Q: How does a binder grip a site made largely of loops, where backbone groups that need hydrogen bonds lie among greasy and charged side chains? The target is a metallo-beta-lactamase domain protein from Oscillospiraceae, and the binder is a 94-residue minibinder.

Target sequence: MNVLNLPPLSQFGVNSYLIWDENMNGALIDAPYGGDYILKQIAEKGVKLKKILLTHGHCDHIASAAYVSYKTGAEIVIHSADREKLTNGKTNLTEYFGLPPVDPIGEATEIQDGDIVTVGELEFEVLHTPGHTSGSVCYILGDNMYCGDTLFKNSMGRTDMTDGSEKAMYESLAMLYDFDTKTDYKLFSGHGENSTMFEERAHNPYMKYAWEHFAGEE

Starting binder: QNPFGMFAPGLSKQQFEARVEALSEMLKEGQAQVLEQQFGLDPELIEDAAEGKIPAEEVAEAILEAIQELREENPDATWQEVREAIEEKVEELQ

A model of the two together, with the target as the first chain:
Amino acid sequence: MNVLNLPPLSQFGVNSYLIWDENMNGALIDAPYGGDYILKQIAEKGVKLKKILLTHGHCDHIASAAYVSYKTGAEIVIHSADREKLTNGKTNLTEYFGLPPVDPIGEATEIQDGDIVTVGELEFEVLHTPGHTSGSVCYILGDNMYCGDTLFKNSMGRTDMTDGSEKAMYESLAMLYDFDTKTDYKLFSGHGENSTMFEERAHNPYMKYAWEHFAGEE
Amino acid sequence: QNPFGMFAPGLSKQQFEARVEALSEMLKEGQAQVLEQQFGLDPELIEDAAEGKIPAEEVAEAILEAIQELREENPDATWQEVREAIEEKVEELQ
């Protein structure tokens, strides 16, 4: 398994990740602005891009998805609760930022919590983590967690836009706090620097708050 | 409110340097479309950076500094406000 962090090249600062197996079958996690640069990196690595795995449907994470899919044939994957954001400027925030509409995405595969997304030999487990958006997910591959805008180093995603929910976010963070506590997942977030799950469990004030107030509710 | 989805925005030194490097590469390659769209850069500036008439790293640093400085004071700065701040900063290089 090979991972390339594509550095953020837009004013929104979105991290994107190119991941591929030994047979060069690859996945792209989020498709921010700068699709030509993304395509250049894919070509330079010799990756056969099969799928684009969207962590959520905000415009800064989906901006190049249609373009990259068109050029590579890759299938676009998104959680069902964020599917409508692929064409809705109110909920994907293009209208909020004054941006043109995202290029049309005609086909996307909808996923749910617990699904396995297969790319060659890569098997991504889908973990539904609503809060930033209703369809936010983390993708888990081995000891790597691609957490989009749910969890940041010493922070969390904002919850005050459209279908965001502070309660849902804290429930998701409480679940993550107790998720597979033996594995120190390397956290690859949508913005900012990488972290690890042990570091965030120990020091992230939002995870601490979530665990203290939202853990064990049934 | 942070328009990038982060509660406490800012880049580490390593992240800043990585972004400067990547953005410098885009400037040296003359990737005009995204540079104009995202950062409002003048096509002539992009061409000058690609030809080595202006150091691409200095342009990249100016862009990232303008974004960081503006959003420290106004986390909800719009796409156009960010482009305006970049324009002011890069004019100092010309």

A: It has to cover the greasy patches while replacing the water it strips from polar groups. All structures and binding outcomes here are computational estimates, and none has been measured.

Q: The first trial changes the binder's Ala22 to Ser and Ile67 to Leu. In which direction does that push binding?

A: Downward, in the prediction, so the start remains the running best. Ala22 in helix 1 rests against target Pro7, and Ile67 in helix 4 against target Gln11. The variant cannot be placed reliably on the target, and the effects of the two mutations cannot be separated.

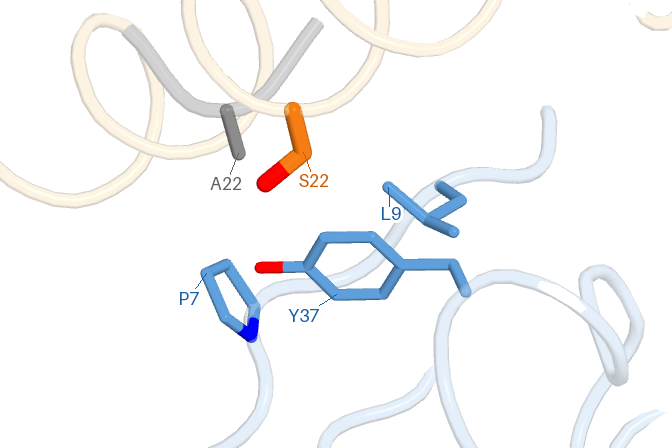
Ala22 to Ser, with the old side chain gray, the new one orange, and target Pro7, Leu9 and Tyr37 blue. Dashes in these pictures mark polar contacts in a single prediction; a bond that most other predictions lack is treated as absent in the text.

Q: Does Ala8 to Glu tend to improve or spoil binding?

A: It is predicted to improve it, and Glu8 is carried forward. This loop position trades a faint contact with target Ser155 for one with Gly13, which explains little. The benefit may lie elsewhere, as binder Leu23 now meets target Leu9 and binder Trp79 meets target Phe97.

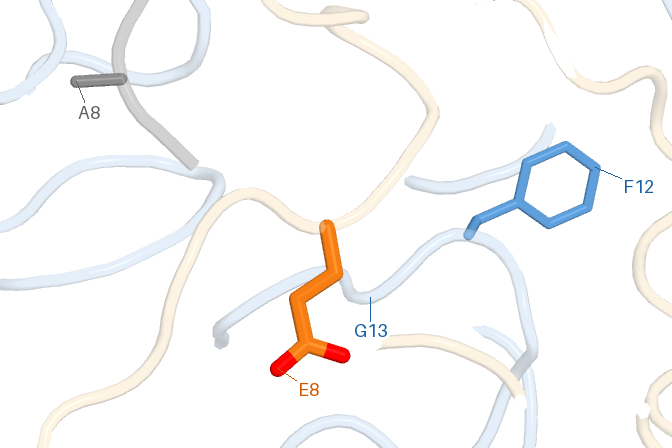
Ala8 to Glu near target Phe12 and Gly13, with the old binder laid onto the new pose.

Q: After Gln38 to Glu, does binding go down?

A: Yes, predicted binding falls sharply. Gln38 in helix 2 lies against target Ser10, Phe12 and Tyr33 and exchanges hydrogen bonds with Gln11, each side chain reaching the other's backbone. The variant has no dependable pose. Glutamate has a similar shape but cannot donate a hydrogen bond, and probably buries a charge here.

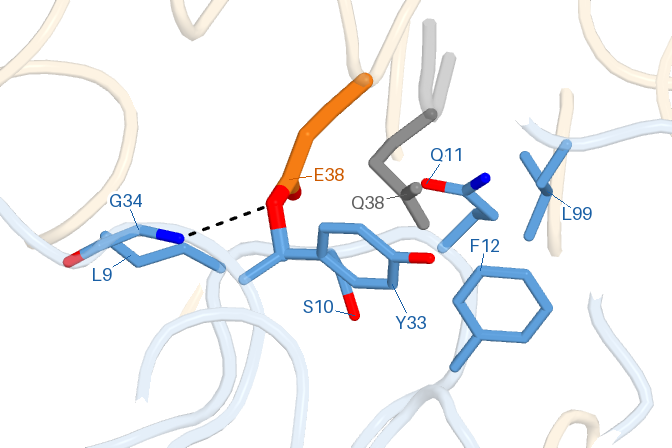
Gln38 to Glu among target Ser10, Gln11, Phe12 and Tyr33.

Q: Which way does Trp79 to Leu move binding?

A: Upward, as modelled, and Leu79 joins the running best. This helix 5 residue keeps its backbone hydrogen bond to target Gln11 and its packing with Gln11, Phe12 and Phe97, and adds Leu99. The backbone of binder Asn2 also gains a bond to target Arg158. The smaller hydrophobic side chain may fit this patch more easily.

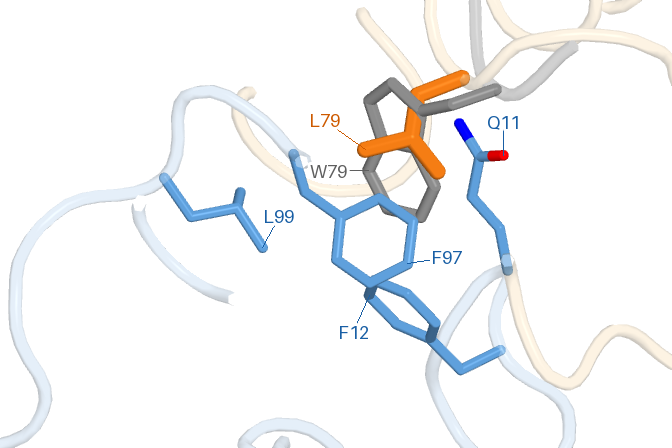
Trp79 to Leu beside target Gln11, Phe12, Phe97 and Leu99.

Q: Do Phe4 to Tyr and Met26 to Gln together help or harm binding?

A: They are predicted to harm it. Binder loop residue 4 leaves target Phe12 for Arg158, while residue 26 in helix 1 keeps target Leu9 and adds Tyr37. The pose shifts, and despite new packing elsewhere, binder Asn2 and Gln38 lose hydrogen bonds. Added polarity at either position could be responsible.

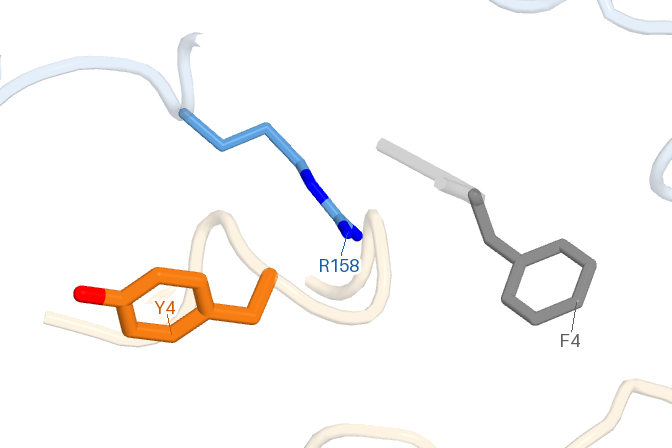
Phe4 to Tyr near target Arg158, with the old binder laid onto the new pose.

Q: Does binding drop with Arg19 to Gln?

A: Yes, steeply, in the prediction. Arg19 in helix 1 lies along target Pro7 and Pro8 and hydrogen bonds to the backbone of Pro8 and Ser10. No trustworthy pose emerges with glutamine, which may be too short to make those bonds.

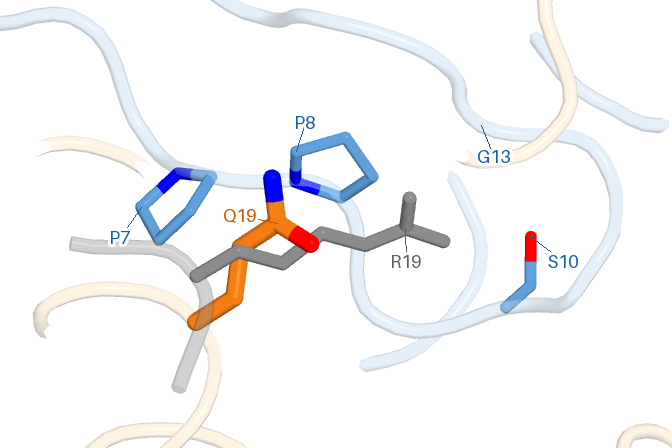
Arg19 to Gln beside target Pro7, Pro8 and Ser10.

Q: Where do Gly5 to Gln and Gln37 to Phe send binding?

A: Far downward, as computed, with no reliable placement. Binder Gly5 sits in a loop without a steady target contact, and Gln37 in helix 2 leans on target Leu99. Lost loop flexibility or a crowding ring could each be the cause.

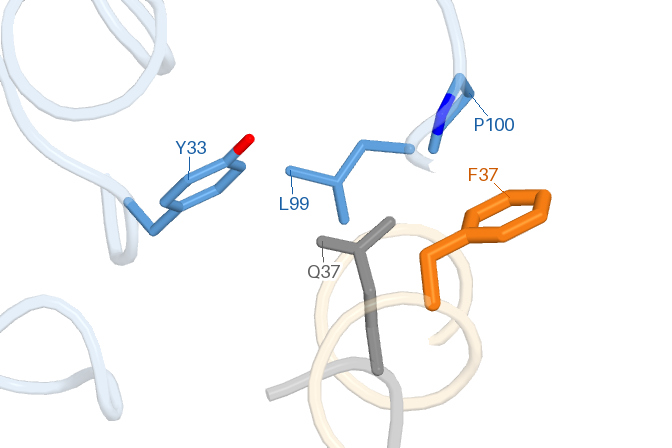
Gln37 to Phe near target Tyr33, Leu99 and Pro100.

Q: Does pairing Arg19 to Ala with Arg71 to Thr improve binding or spoil it?

A: It is expected to spoil it. Ala19 only grazes target Pro7, Pro8 and Leu9, without arginine's hydrogen bonds. In helix 4, Thr71 loses the bond that Arg71 makes to the backbone of target Gln11, and binder Gln38 and Leu79 lose bonds to that residue too. Both mutations may contribute.

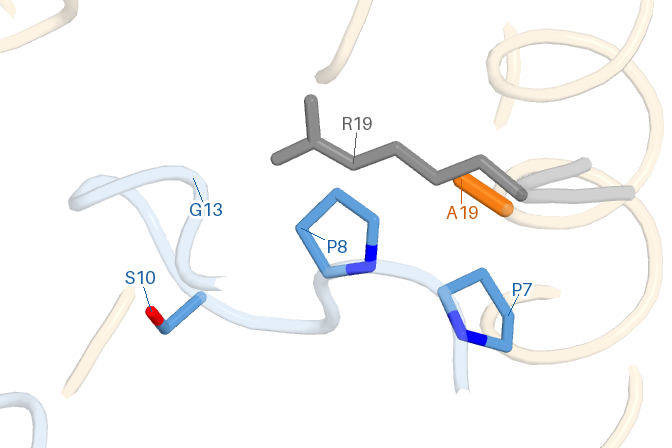
Arg19 to Ala with target Pro7, Pro8 and Ser10.

Q: With Arg19 to Met alone, does binding fall?

A: Yes, it falls in the model. Methionine is long but has no side-chain donor, and merely brushes target Pro7. Binder Asn2, Gln38 and Arg71 also lose hydrogen bonds, suggesting that Arg19 steadies the wider interface.

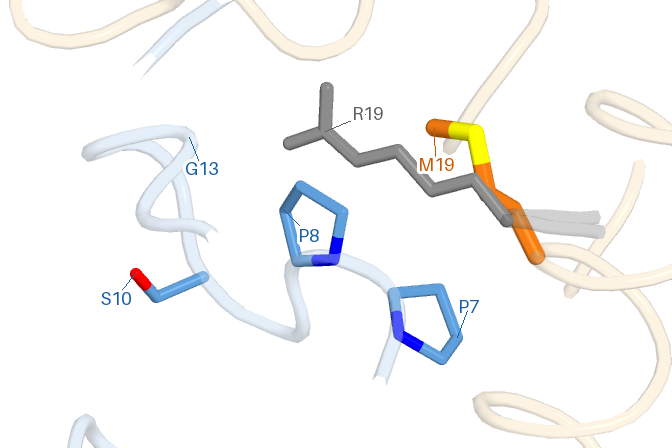
Arg19 to Met near target Pro7, Pro8 and Ser10.

Q: In which direction does Gln37 to Asn push binding?

A: Downward, by prediction. The shorter amide loses touch with target Leu99, and neighbouring binder Gln38 loses its bond to the backbone of target Gln11. Reach seems to matter here.

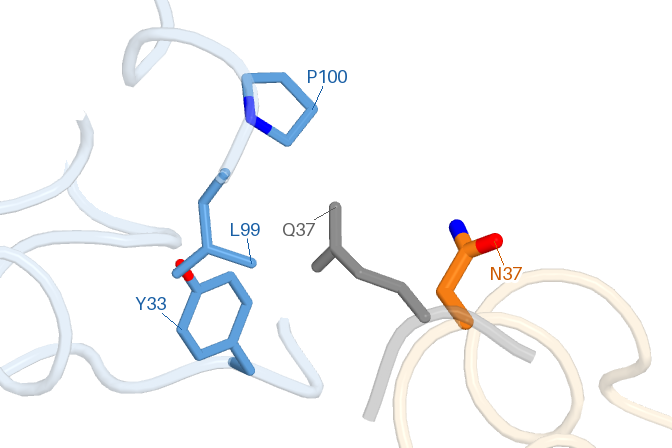
Gln37 to Asn beside target Tyr33, Leu99 and Pro100.

Q: Is Gln37 to Ala better or worse for binding?

A: Far worse, as predicted, and no convincing pose remains. Alanine presumably falls even further short of target Leu99 than asparagine does.

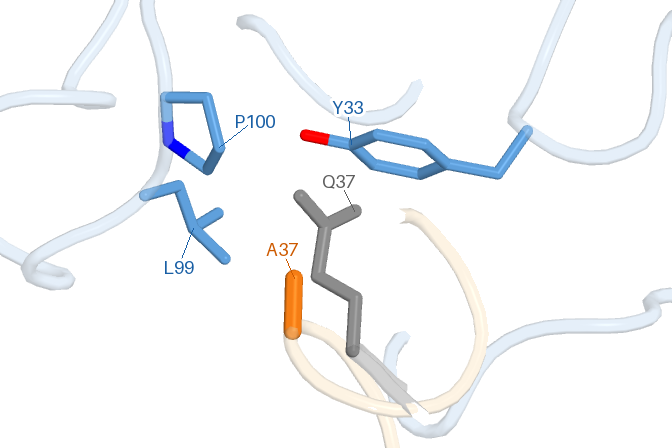
Gln37 to Ala with target Tyr33, Leu99 and Pro100.

Q: After Gln1 to Glu and Glu29 to Gly, does binding go down?

A: Yes, computed binding goes down. The binder's first residue loses a faint contact with target Arg158, and Gly29 gives up the salt bridge from Glu29 to target Lys40. Glycine may also loosen helix 1, though neither mutation is tested alone.

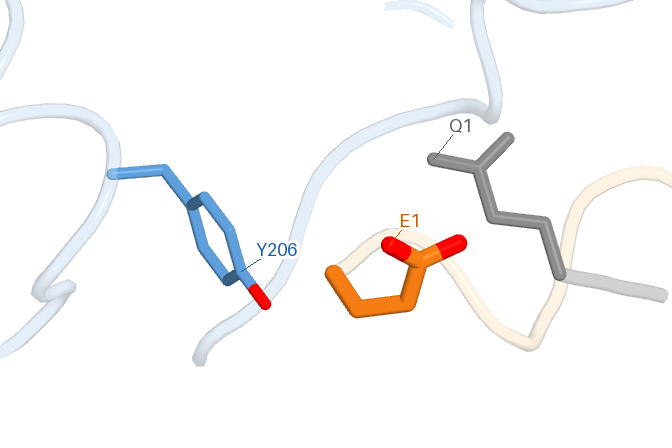
Gln1 to Glu with target Tyr206, the old binder laid onto the new pose.

Q: Which way does Pro3 to Glu shift binding?

A: Nowhere much; the prediction stays about level, so Pro3 is kept. This loop proline skims target Tyr96, Phe97 and Arg158. Glutamate packs against Tyr96 and bonds to Arg158 through its own backbone, but these closer contacts bring no clear gain.

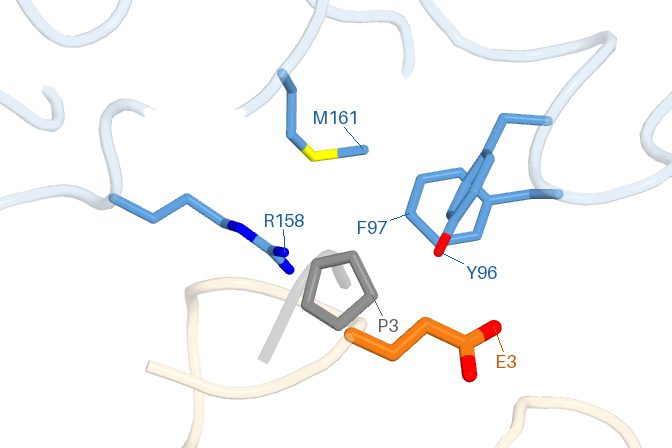
Pro3 to Glu among target Tyr96, Phe97 and Arg158.

Q: Does Arg19 to Lys tend to improve or spoil binding?

A: It spoils predicted binding badly, leaving no credible pose. Lysine keeps the positive charge, so charge alone seems insufficient. Arginine's flat, branched guanidinium group can probably bridge the backbone of target Pro8 and Ser10 in a way that an amine cannot.

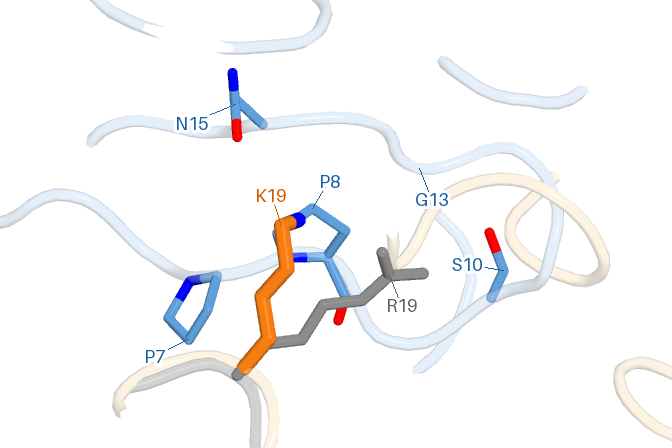
Arg19 to Lys near target Pro7, Pro8 and Ser10, with the variant laid onto the earlier design's pose.

Q: Does binding decline with Ala18 to Ser and Leu79 to Glu?

A: Yes, greatly, in the model, and the binder's placement becomes uncertain. Ala18 in helix 1 hardly reaches target Pro7, whereas Leu79 nestles against target Phe12, Phe97 and Leu99. A charge in that greasy patch is a plausible cause, but the serine cannot be ruled out.

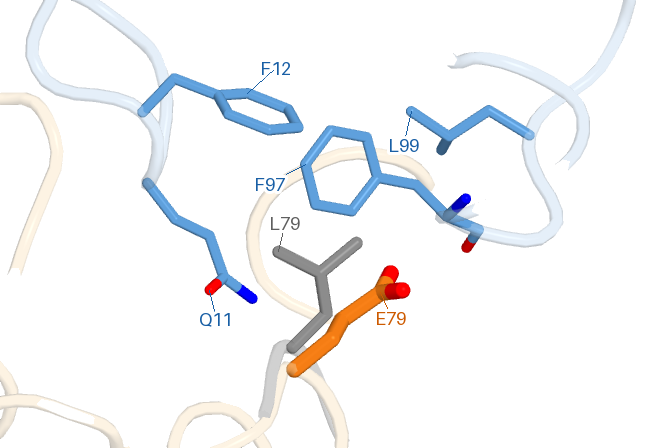
Leu79 to Glu near target Phe12, Phe97 and Leu99, with the variant laid onto the earlier design's pose.

Q: Where does Arg19 to Ile take binding?

A: Downward, as computed. Isoleucine still touches target Pro8, but its side chain cannot hydrogen bond to the loop. The contacts do not explain why it and methionine cost less than glutamine or lysine. The running best is still the start plus Glu8 and Leu79.

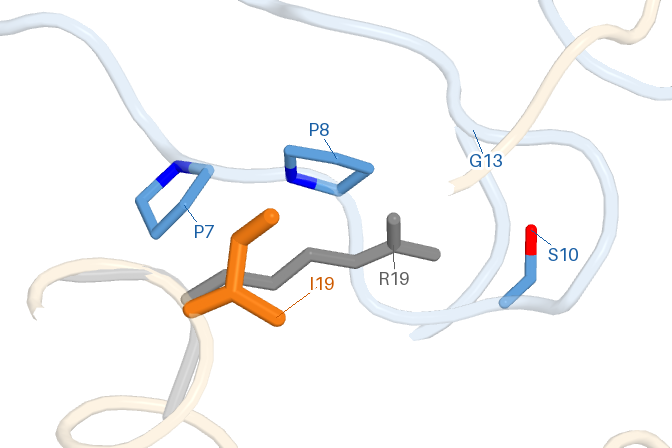
Arg19 to Ile beside target Pro7, Pro8 and Ser10.

Q: Do Met26 to Val and Gln31 to Asp help or harm binding?

A: They are predicted to help greatly, and both are carried forward. Val26 keeps target Leu9 and adds Tyr37, while binder Met6 gains target Phe12. Gln26 reaches the same residues as valine in a poorer design, so a nonpolar contact may be what counts. Binder loop residue 31 goes from grazing target Asp36 and Tyr37 to placing a like charge near Asp36. That looks unfavorable, yet neither mutation can be credited alone.

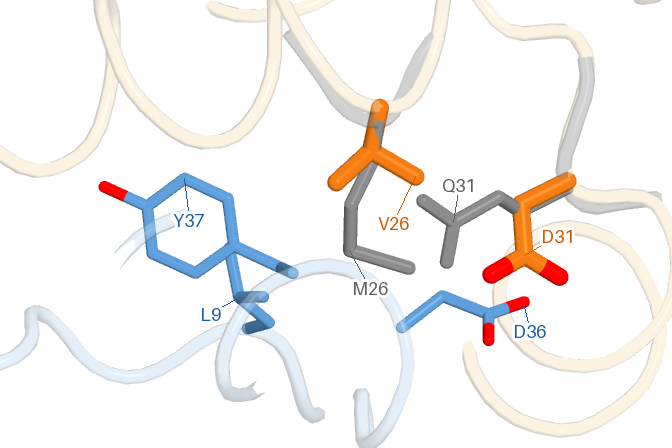
Met26 to Val and Gln31 to Asp with target Leu9, Asp36 and Tyr37.

Q: After Leu11 to Thr and Glu72 to Lys, does binding go down?

A: No, predicted binding goes up instead, and both are kept. Binder loop residue 11 brushes target Glu193 before and after, with threonine also brushing Gly192. Residue 72 in helix 4 has no steady target contact either way. Binder Gln1, Pro3 and Phe4 gain packing with target Tyr96, Phe12 and His191 respectively, while binder Met6 leaves Phe12, so the effect may be indirect.

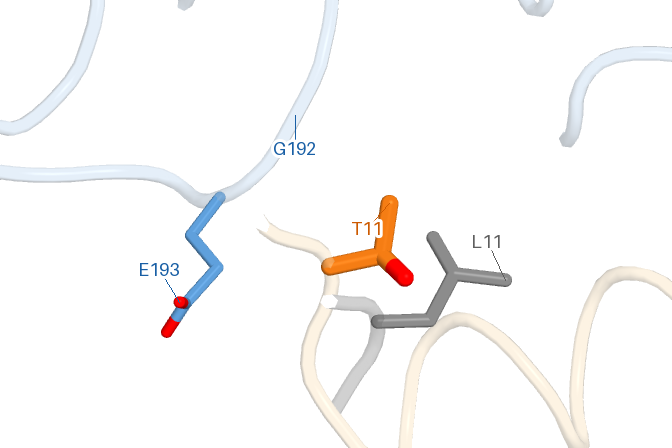
Leu11 to Thr near target Gly192 and Glu193.

Q: Which design is best overall?

A: The one carrying Glu8, Thr11, Val26, Asp31, Lys72 and Leu79. It is predicted to bind far better than the start, and its interface is modelled with confidence.

Final binder: QNPFGMFEPGTSKQQFEARVEALSEVLKEGDAQVLEQQFGLDPELIEDAAEGKIPAEEVAEAILEAIQELRKENPDATLQEVREAIEEKVEELQ

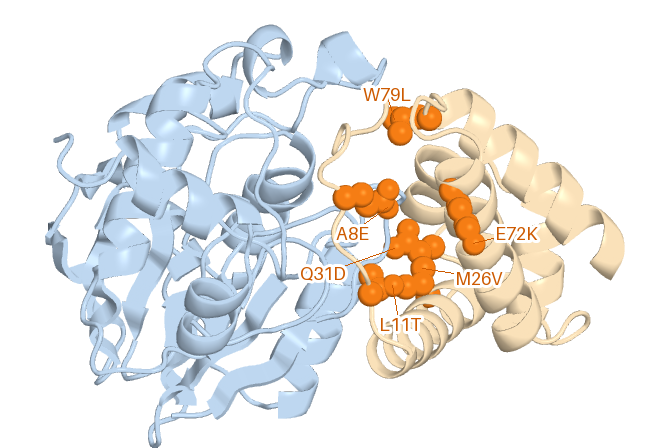
The whole final complex, with the target pale blue, the binder pale orange and the side chains that differ from the start as orange spheres.

Q: What does this target want from a binder?

A: The predictions favor precise hydrogen bonding to the target loop from Pro8 to Gln11. That means arginine at binder position 19 and glutamine at 38, supported by Arg71, whose contribution is not isolated. Glutamine is also preferred at binder position 37, although its contact with target Leu99 is not prominent in the final model.

Around that polar center, they favor modest hydrophobic side chains: leucine at 79 against target Phe12, Phe97 and Leu99, and valine at 26, tested only alongside Asp31, against target Leu9 and Tyr37. At the edges, binder Glu25 and Glu29 pair with target Lys40, and the binder's opening loop lies across target Phe12, Arg158 and His191.

They disfavor replacing binder Arg19, even with lysine, shortening Gln37, and putting a negative charge at position 38. On the less certain evidence of paired mutations, they also argue against a charge at 79 and glycine at 29.